Biochemist: What are we starting from? The target is an HPr domain-containing protein from Bacteroidota, possibly a single domain of it, and the design is a 94-residue minibinder.

Target: MISKEYIITDPDGIHARPAANLIKIGRKFQSTIQIKKDKDPIELNSMIGLMTLGAKGGDSIMLTIEGEDELEAAQAIEDFFQNELSKP

Starting design: MSLYEQMLIAIYNGDVDGFVSIAKKLKNSKNALIIAKFAHLFILMPDDEETIKKARKLLLELAGSEDIAKKIEKEIDDMPESKLWELYKFLVSQ

Here is the predicted structure of the unmutated complex.
């Protein structure tokens, strides 16, 4: 199991195109990927699920990744947060 | 269950085929442009060309012109998740 914390930098949170790309990344792996902000974790598998998360600028989110390919999944998600999400 | 409610469930579940078939029946709705915004969301998510073609055709039908459809695409691509959630809640309240 891999857990990692990310801080949302965009004041409006995650935008639709990056969010769709994050979901597509998660779907490529067999690992279970969950996201948590303040409440119970949700699975990273739907746009509506991400919408209910309500992450905004300054919020910390915790991702947990568990499965046979968790290392590969974690790297892909790390690349996403460092490259795609930080773009304006 | 109404067509409108069935559409909302299809959006929630990411059911593209269900959404497309139901939303075609709602193209004369006062909310057609908002529904078109969710058609574009389905263009963003899949890598499957057939699904993208269906959602794009629906987007054009709901928008009524290619110019309006292009404006919707640009608006949604950069739209924050919180605003998408507000649009979804607005549709639910109807």

Structural biologist: Every structure and outcome here is a computed view of the interface, with no laboratory measurement behind it. On binder helix 1, Ile11 and Tyr12 rest against target Ile48. On helix 3, Leu41, Leu44 and Met45 cover a patch that includes target Ala20 and Met47. Binder Asp47 and Asp77 form salt bridges with target Lys24 and Arg17, respectively. The binder stretch from Asp78 to Glu81 follows the target loop around His15, and Leu84, Trp85 and Tyr88 on helix 6 meet target Ala16, Ile48, Met51 and Thr52.

Biochemist: The first step is Y12D, in helix 1. How does it fare?

Structural biologist: It is a large predicted gain. The tyrosine only leaned on target Ile48. Aspartate keeps that contact, hydrogen-bonds to target Ser46 and the backbone of Met47 and Ile48, and reaches target Arg27 through a salt bridge and a backbone hydrogen bond. Binder Leu44 loses a backbone bond to target Lys24. The carboxylate probably caps the target helix beginning at Met47, where exposed amides would welcome negative charge. This becomes the working design.

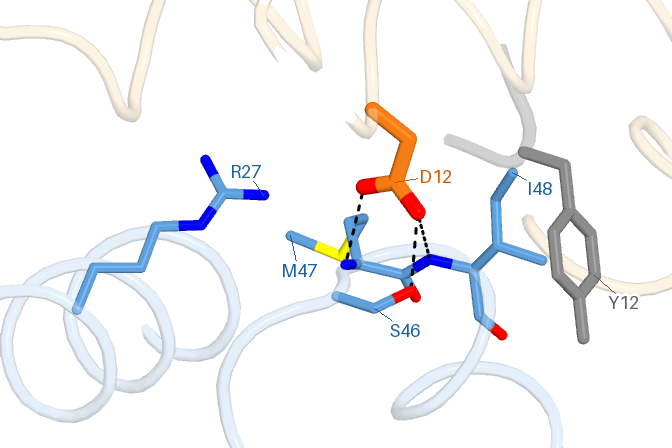
Y12D beside target Arg27, Ser46, Met47 and Ile48, with the old side chain gray, the new one orange and target residues blue. Each close-up shows one of several predicted models, with close polar atoms joined by dashes; a bond that most other predictions lack is treated as absent in the text.

Biochemist: What about W85E, in helix 6?

Structural biologist: Predicted binding is much weaker. Glutamate still touches target Met51 and Thr52, but presumably covers them poorly compared with a broad aromatic ring. The salt bridge to target Arg27 and a backbone bond to target Arg17 also disappear.

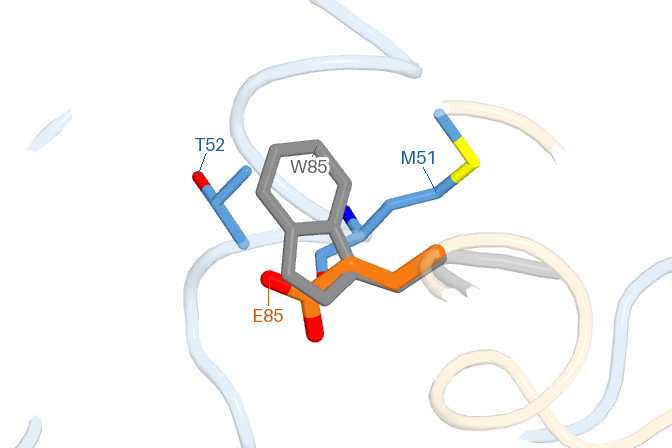
W85E with target Met51 and Thr52.

Biochemist: And L84E, next door?

Structural biologist: That is a large predicted loss. Leucine sits against target Ala16 and Met51, whereas the glutamate variant cannot be placed reliably, so its contacts are unknown. The cost of burying a charge is a plausible cause.

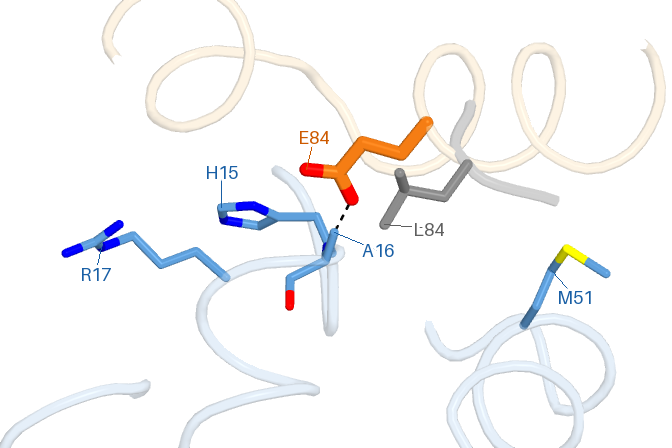
L84E with target His15, Ala16, Arg17 and Met51.

Biochemist: What does P80K do in the loop before that helix?

Structural biologist: It underperforms badly in silico. Proline lies against the target's Asp12 and His15. Lysine makes a salt bridge with that aspartate but leaves the histidine. Binder Ile11 gains a backbone bond to target Arg27, while binder Asp77 loses its own to target Arg17. Proline's shape and rigidity seem worth more than the added charge pair.

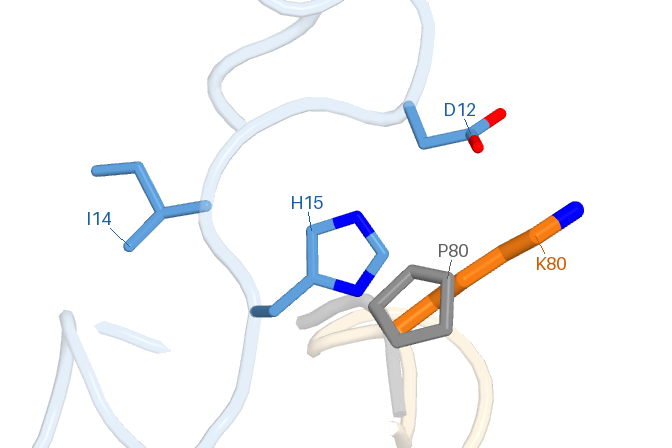
P80K with target Asp12, Ile14 and His15.

Biochemist: How does M45L, in helix 3, compare?

Structural biologist: Predicted affinity is about the same. Leucine retains methionine's contacts with target Ala20, Ile23 and Met47, giving up only Lys24. Either aliphatic side chain appears to suit this nonpolar patch, and the working design keeps methionine.

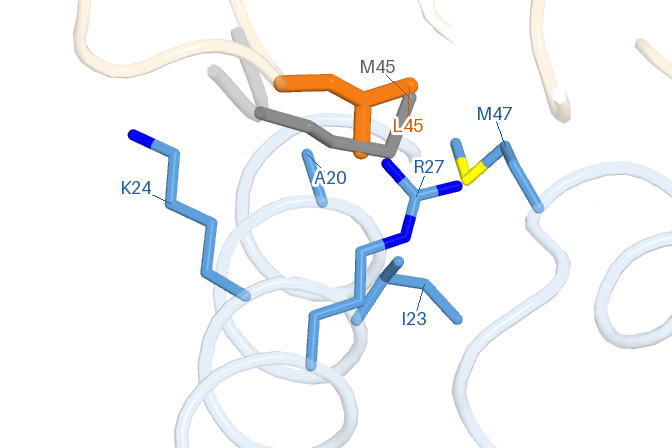
M45L with target Ala20, Ile23, Lys24, Arg27 and Met47.

Biochemist: And its neighbor, with L44I?

Structural biologist: There is no clear predicted change, so leucine stays. Both isomers lie against target Arg17 and Ala20. Isoleucine adds a backbone hydrogen bond to target Lys24 while binder Asp12 loses its salt bridge to target Arg27, and the two may offset each other.

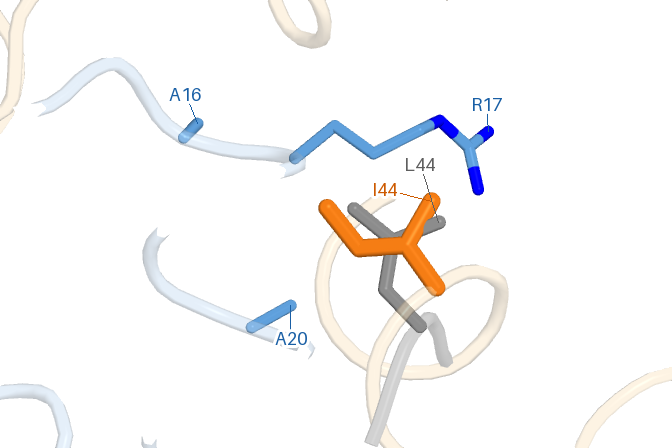
L44I with target Ala16, Arg17 and Ala20.

Biochemist: Back in helix 1, what happens with L8K?

Structural biologist: It is expected to be a much weaker binder. Leucine only grazes target Ile48, and lysine finds no lasting partner. The salt bridge to target Arg27 goes, though binder Ile11 and Leu44 pick up contacts. These shifts don't explain so large an effect; perhaps the leucine supports the binder's own fold.

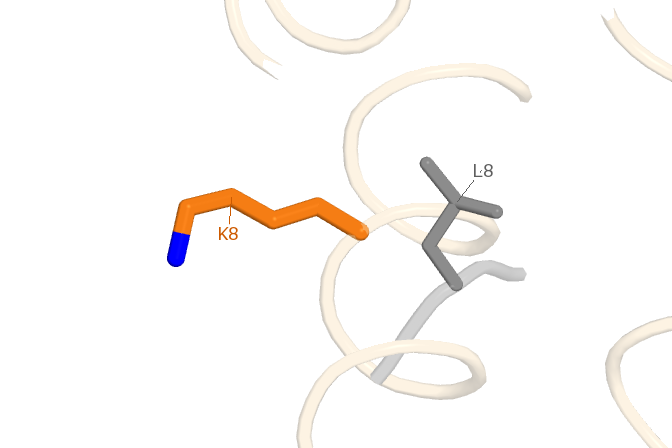
L8K, with no target residue near enough to be drawn.

Biochemist: What of H40Q, in helix 3?

Structural biologist: The two perform alike in silico, and histidine is retained. Neither side chain engages the target consistently, which may be why the substitution is tolerated. Binder Leu44 regains its backbone bond to target Lys24 without evident benefit.

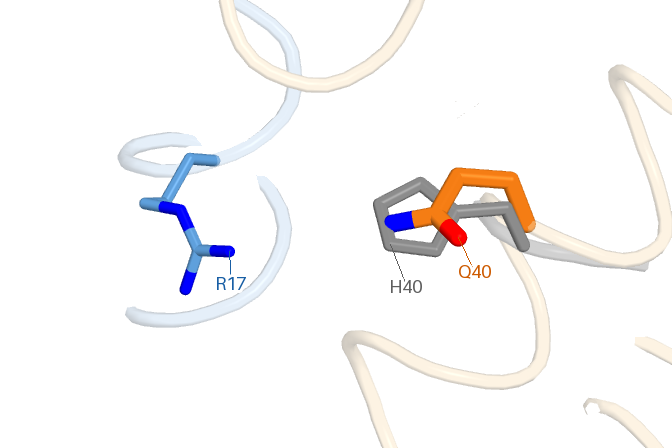
H40Q with target Arg17.

Biochemist: Suppose the binder takes D12K, in helix 1?

Structural biologist: Predicted affinity is far lower. Lysine merely brushes target Ser46 and Ile48, and the aspartate's hydrogen bonds and salt bridge vanish. Farther off, binder Leu44 leaves target Arg17 and binder Asp47 parts from target Lys24. This fits the capping idea, since a positive side chain cannot accept bonds from backbone amides and would be repelled by target Arg27.

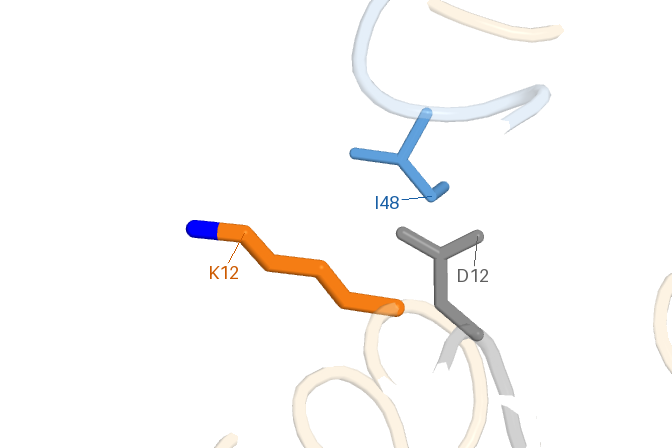
D12K with target Ile48.

Biochemist: How does M45F do in helix 3?

Structural biologist: It gives a predicted loss. Phenylalanine touches target Ala20, Ile23 and Met47 and drops Lys24, just as the tolerated leucine does, so the contacts alone don't account for it. A rigid ring may be too bulky for this space.

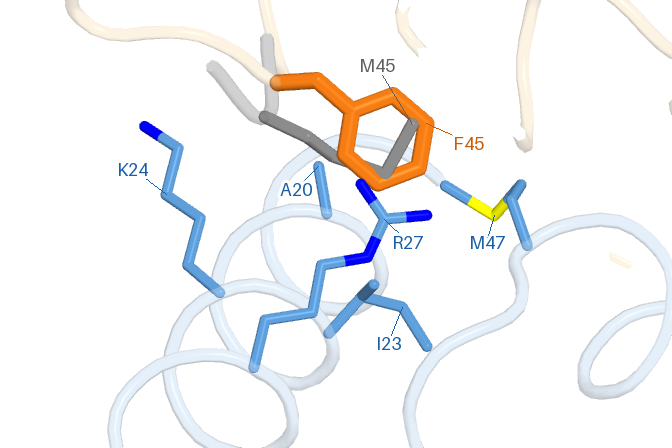
M45F with target Ala20, Ile23, Lys24, Arg27 and Met47.

Biochemist: And the same side chain in helix 1, with I11F?

Structural biologist: That outperforms the working design in silico and is carried forward. With aspartate beside it, binder Ile11 has no persistent contact with the target, while phenylalanine reaches target Met47 and Ile48. The extra nonpolar coverage apparently outweighs losing the salt bridge between binder Asp12 and target Arg27.

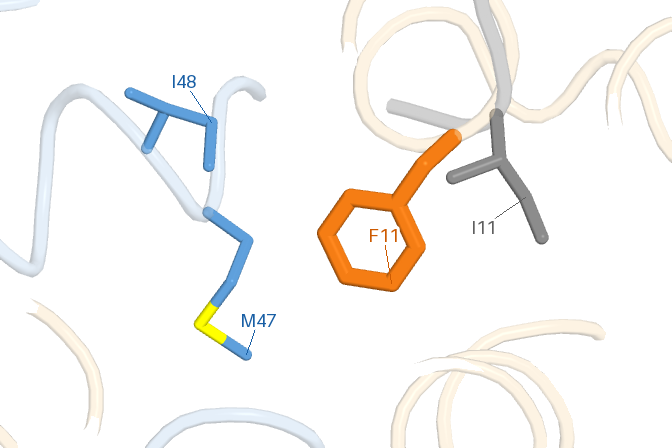
I11F with target Met47 and Ile48.

Biochemist: What does W85Y do in helix 6?

Structural biologist: Predicted binding is essentially unchanged, and tryptophan stays. Tyrosine covers target Met51 and Thr52 as well. Set beside the glutamate result, this suggests that an aromatic face matters here and either ring can supply it.

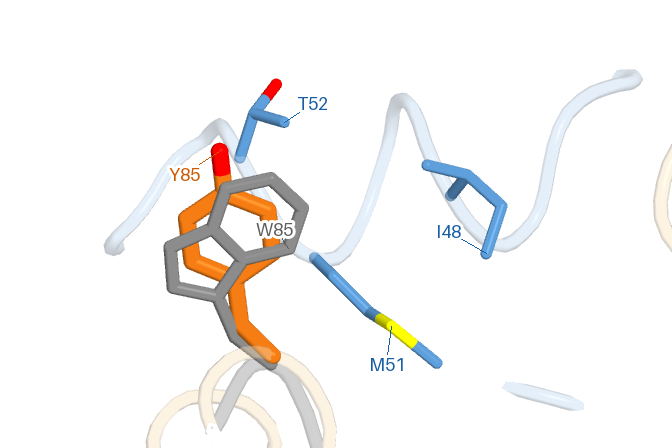
W85Y with target Ile48, Met51 and Thr52.

Biochemist: How about D77N, in helix 5?

Structural biologist: It comes out level in silico and is not adopted. Asparagine keeps the main-chain hydrogen bond with target Arg17 but loses the salt bridge and the packing against it. That charge pair seems to contribute little, as is common for salt bridges open to water.

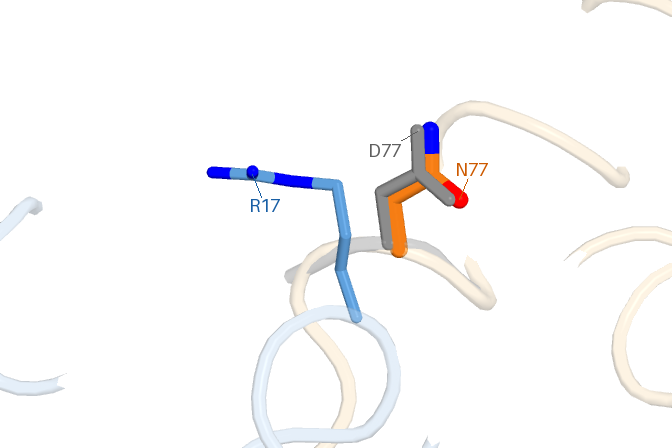
D77N with target Arg17.

Biochemist: What comes of P46Q, in the loop after helix 3?

Structural biologist: Predicted affinity is higher, and glutamine joins the working design. Proline has only a glancing contact with target Lys24, and glutamine does little more with target Lys24 and Arg27. Meanwhile, binder Asp77 stops packing against target Arg17. The contacts offer no clear explanation, although removing proline might let the loop settle more comfortably.

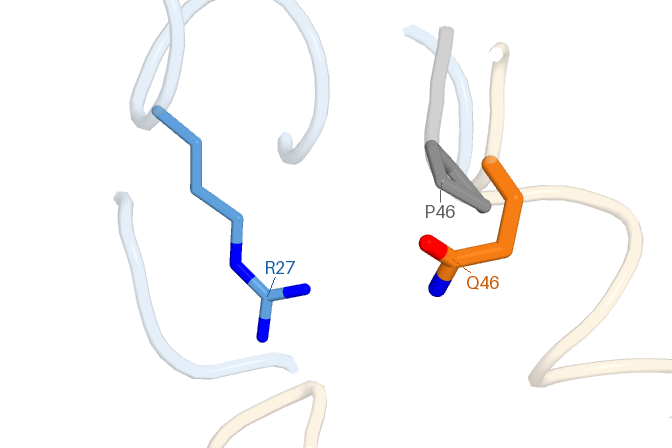
P46Q with target Arg27.

Biochemist: And Q46Y at that same position?

Structural biologist: This step brings a large predicted loss. Tyrosine goes beyond glutamine's light touch, lying against target Arg27 and hydrogen-bonding to it, but binder Met45 loses contact with target Ile23. The ring may gain its contacts by disturbing its neighbor's fit.

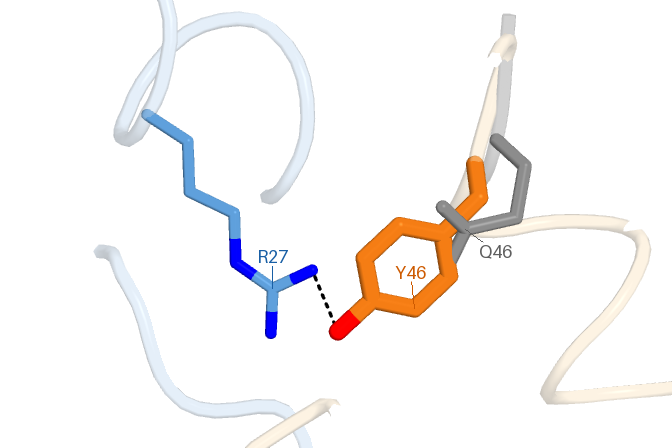
Q46Y with target Arg27.

Biochemist: Returning to helix 6, how does L84H fare?

Structural biologist: It is expected to be a weaker binder. Histidine meets target Ala16 and Met51 just as leucine does, so the difference probably lies in chemistry, with a polar ring being a poorer match for those nonpolar side chains.

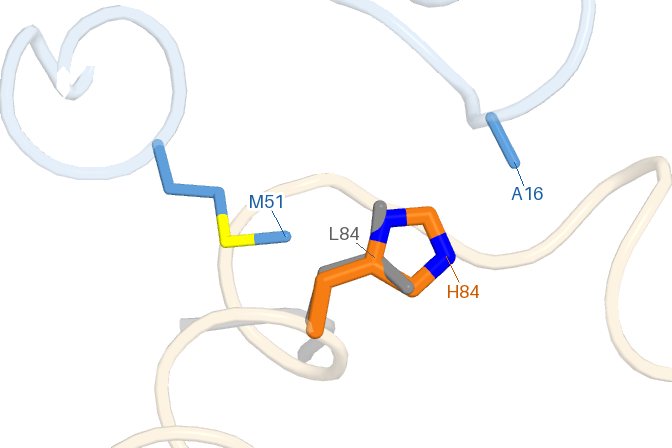
L84H with target Ala16 and Met51.

Biochemist: And L84M?

Structural biologist: Predicted affinity holds about steady, and leucine remains. Methionine keeps the contact with target Met51, though not Ala16. Together with histidine and glutamate, it suggests that being nonpolar matters more here than exact shape.

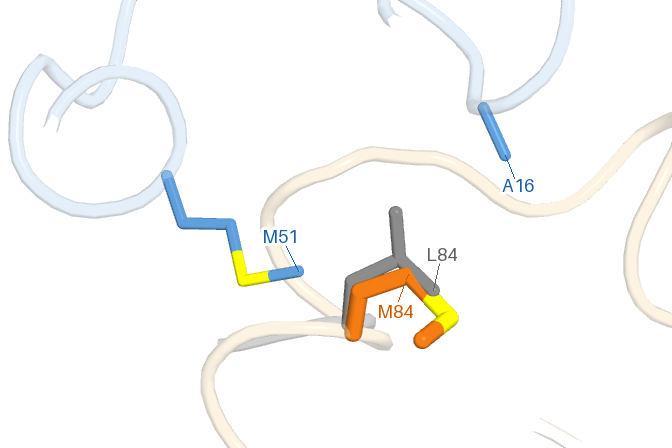
L84M with target Ala16 and Met51.

Biochemist: What about D78T, in helix 5?

Structural biologist: It is neither a predicted gain nor a loss, so aspartate stays. Both residues make a backbone hydrogen bond to target His15, an interaction that should depend little on the side chain.

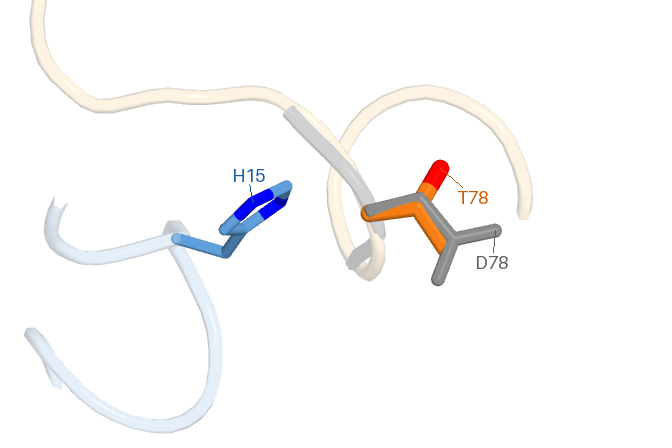
D78T with target His15.

Biochemist: And D77L, beside it?

Structural biologist: Predicted binding is much the same, and the substitution is not kept. Leucine trades the salt bridge with target Arg17 for packing against it, while binder Pro80 loses touch with target Asp12. As with asparagine, the charge looks dispensable.

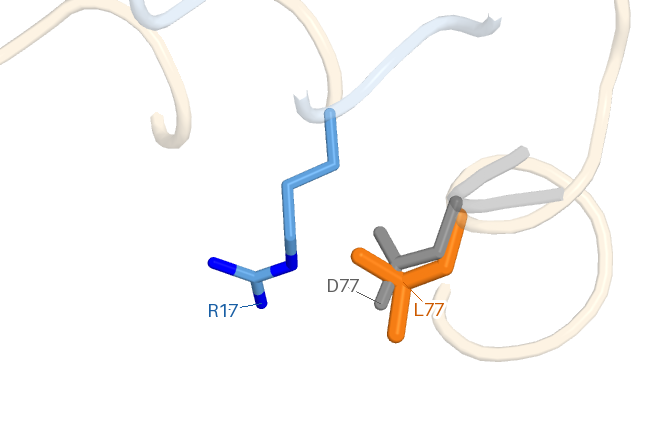
D77L with target Arg17.

Biochemist: Which design ranks highest overall?

Structural biologist: The one carrying I11F/Y12D/P46Q. It is expected to be a much stronger binder than the starting design, and its interface is modelled with confidence.

Final design: MSLYEQMLIAFDNGDVDGFVSIAKKLKNSKNALIIAKFAHLFILMQDDEETIKKARKLLLELAGSEDIAKKIEKEIDDMPESKLWELYKFLVSQ

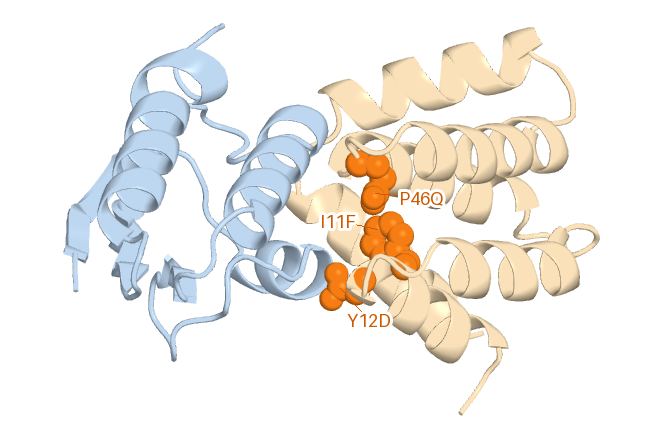
The whole final complex, with the target pale blue, the binder pale orange and the I11F/Y12D/P46Q side chains as orange spheres.

Biochemist: So what does this target want from a binder?

Structural biologist: The predictions favor aspartate at binder position 12, where it can hydrogen-bond to target Ser46 and the backbone of Met47 and Ile48. Those bonds persist in the final design, although the salt bridge to target Arg27 does not. Around that anchor they favor nonpolar coverage: phenylalanine at binder position 11 over target Met47 and Ile48, methionine or leucine at binder positions 45 and 84, and an aromatic ring at binder position 85 over target Met51 and Thr52. In the binder's loops they prefer proline at 80 and glutamine at 46. Binder positions 40, 44, 77 and 78 tolerate the substitutions tried, while Leu41, Asp47, Glu81 and Tyr88 contact the target but remain untested.

On the binder, the predictions argue against lysine or tyrosine at 12, glutamate at 84 or 85, histidine at 84, lysine at 8 or 80, and bulky rings at 45 or 46. An added salt bridge or hydrogen bond is no guarantee of a predicted gain, particularly when nearby packing is lost along the way.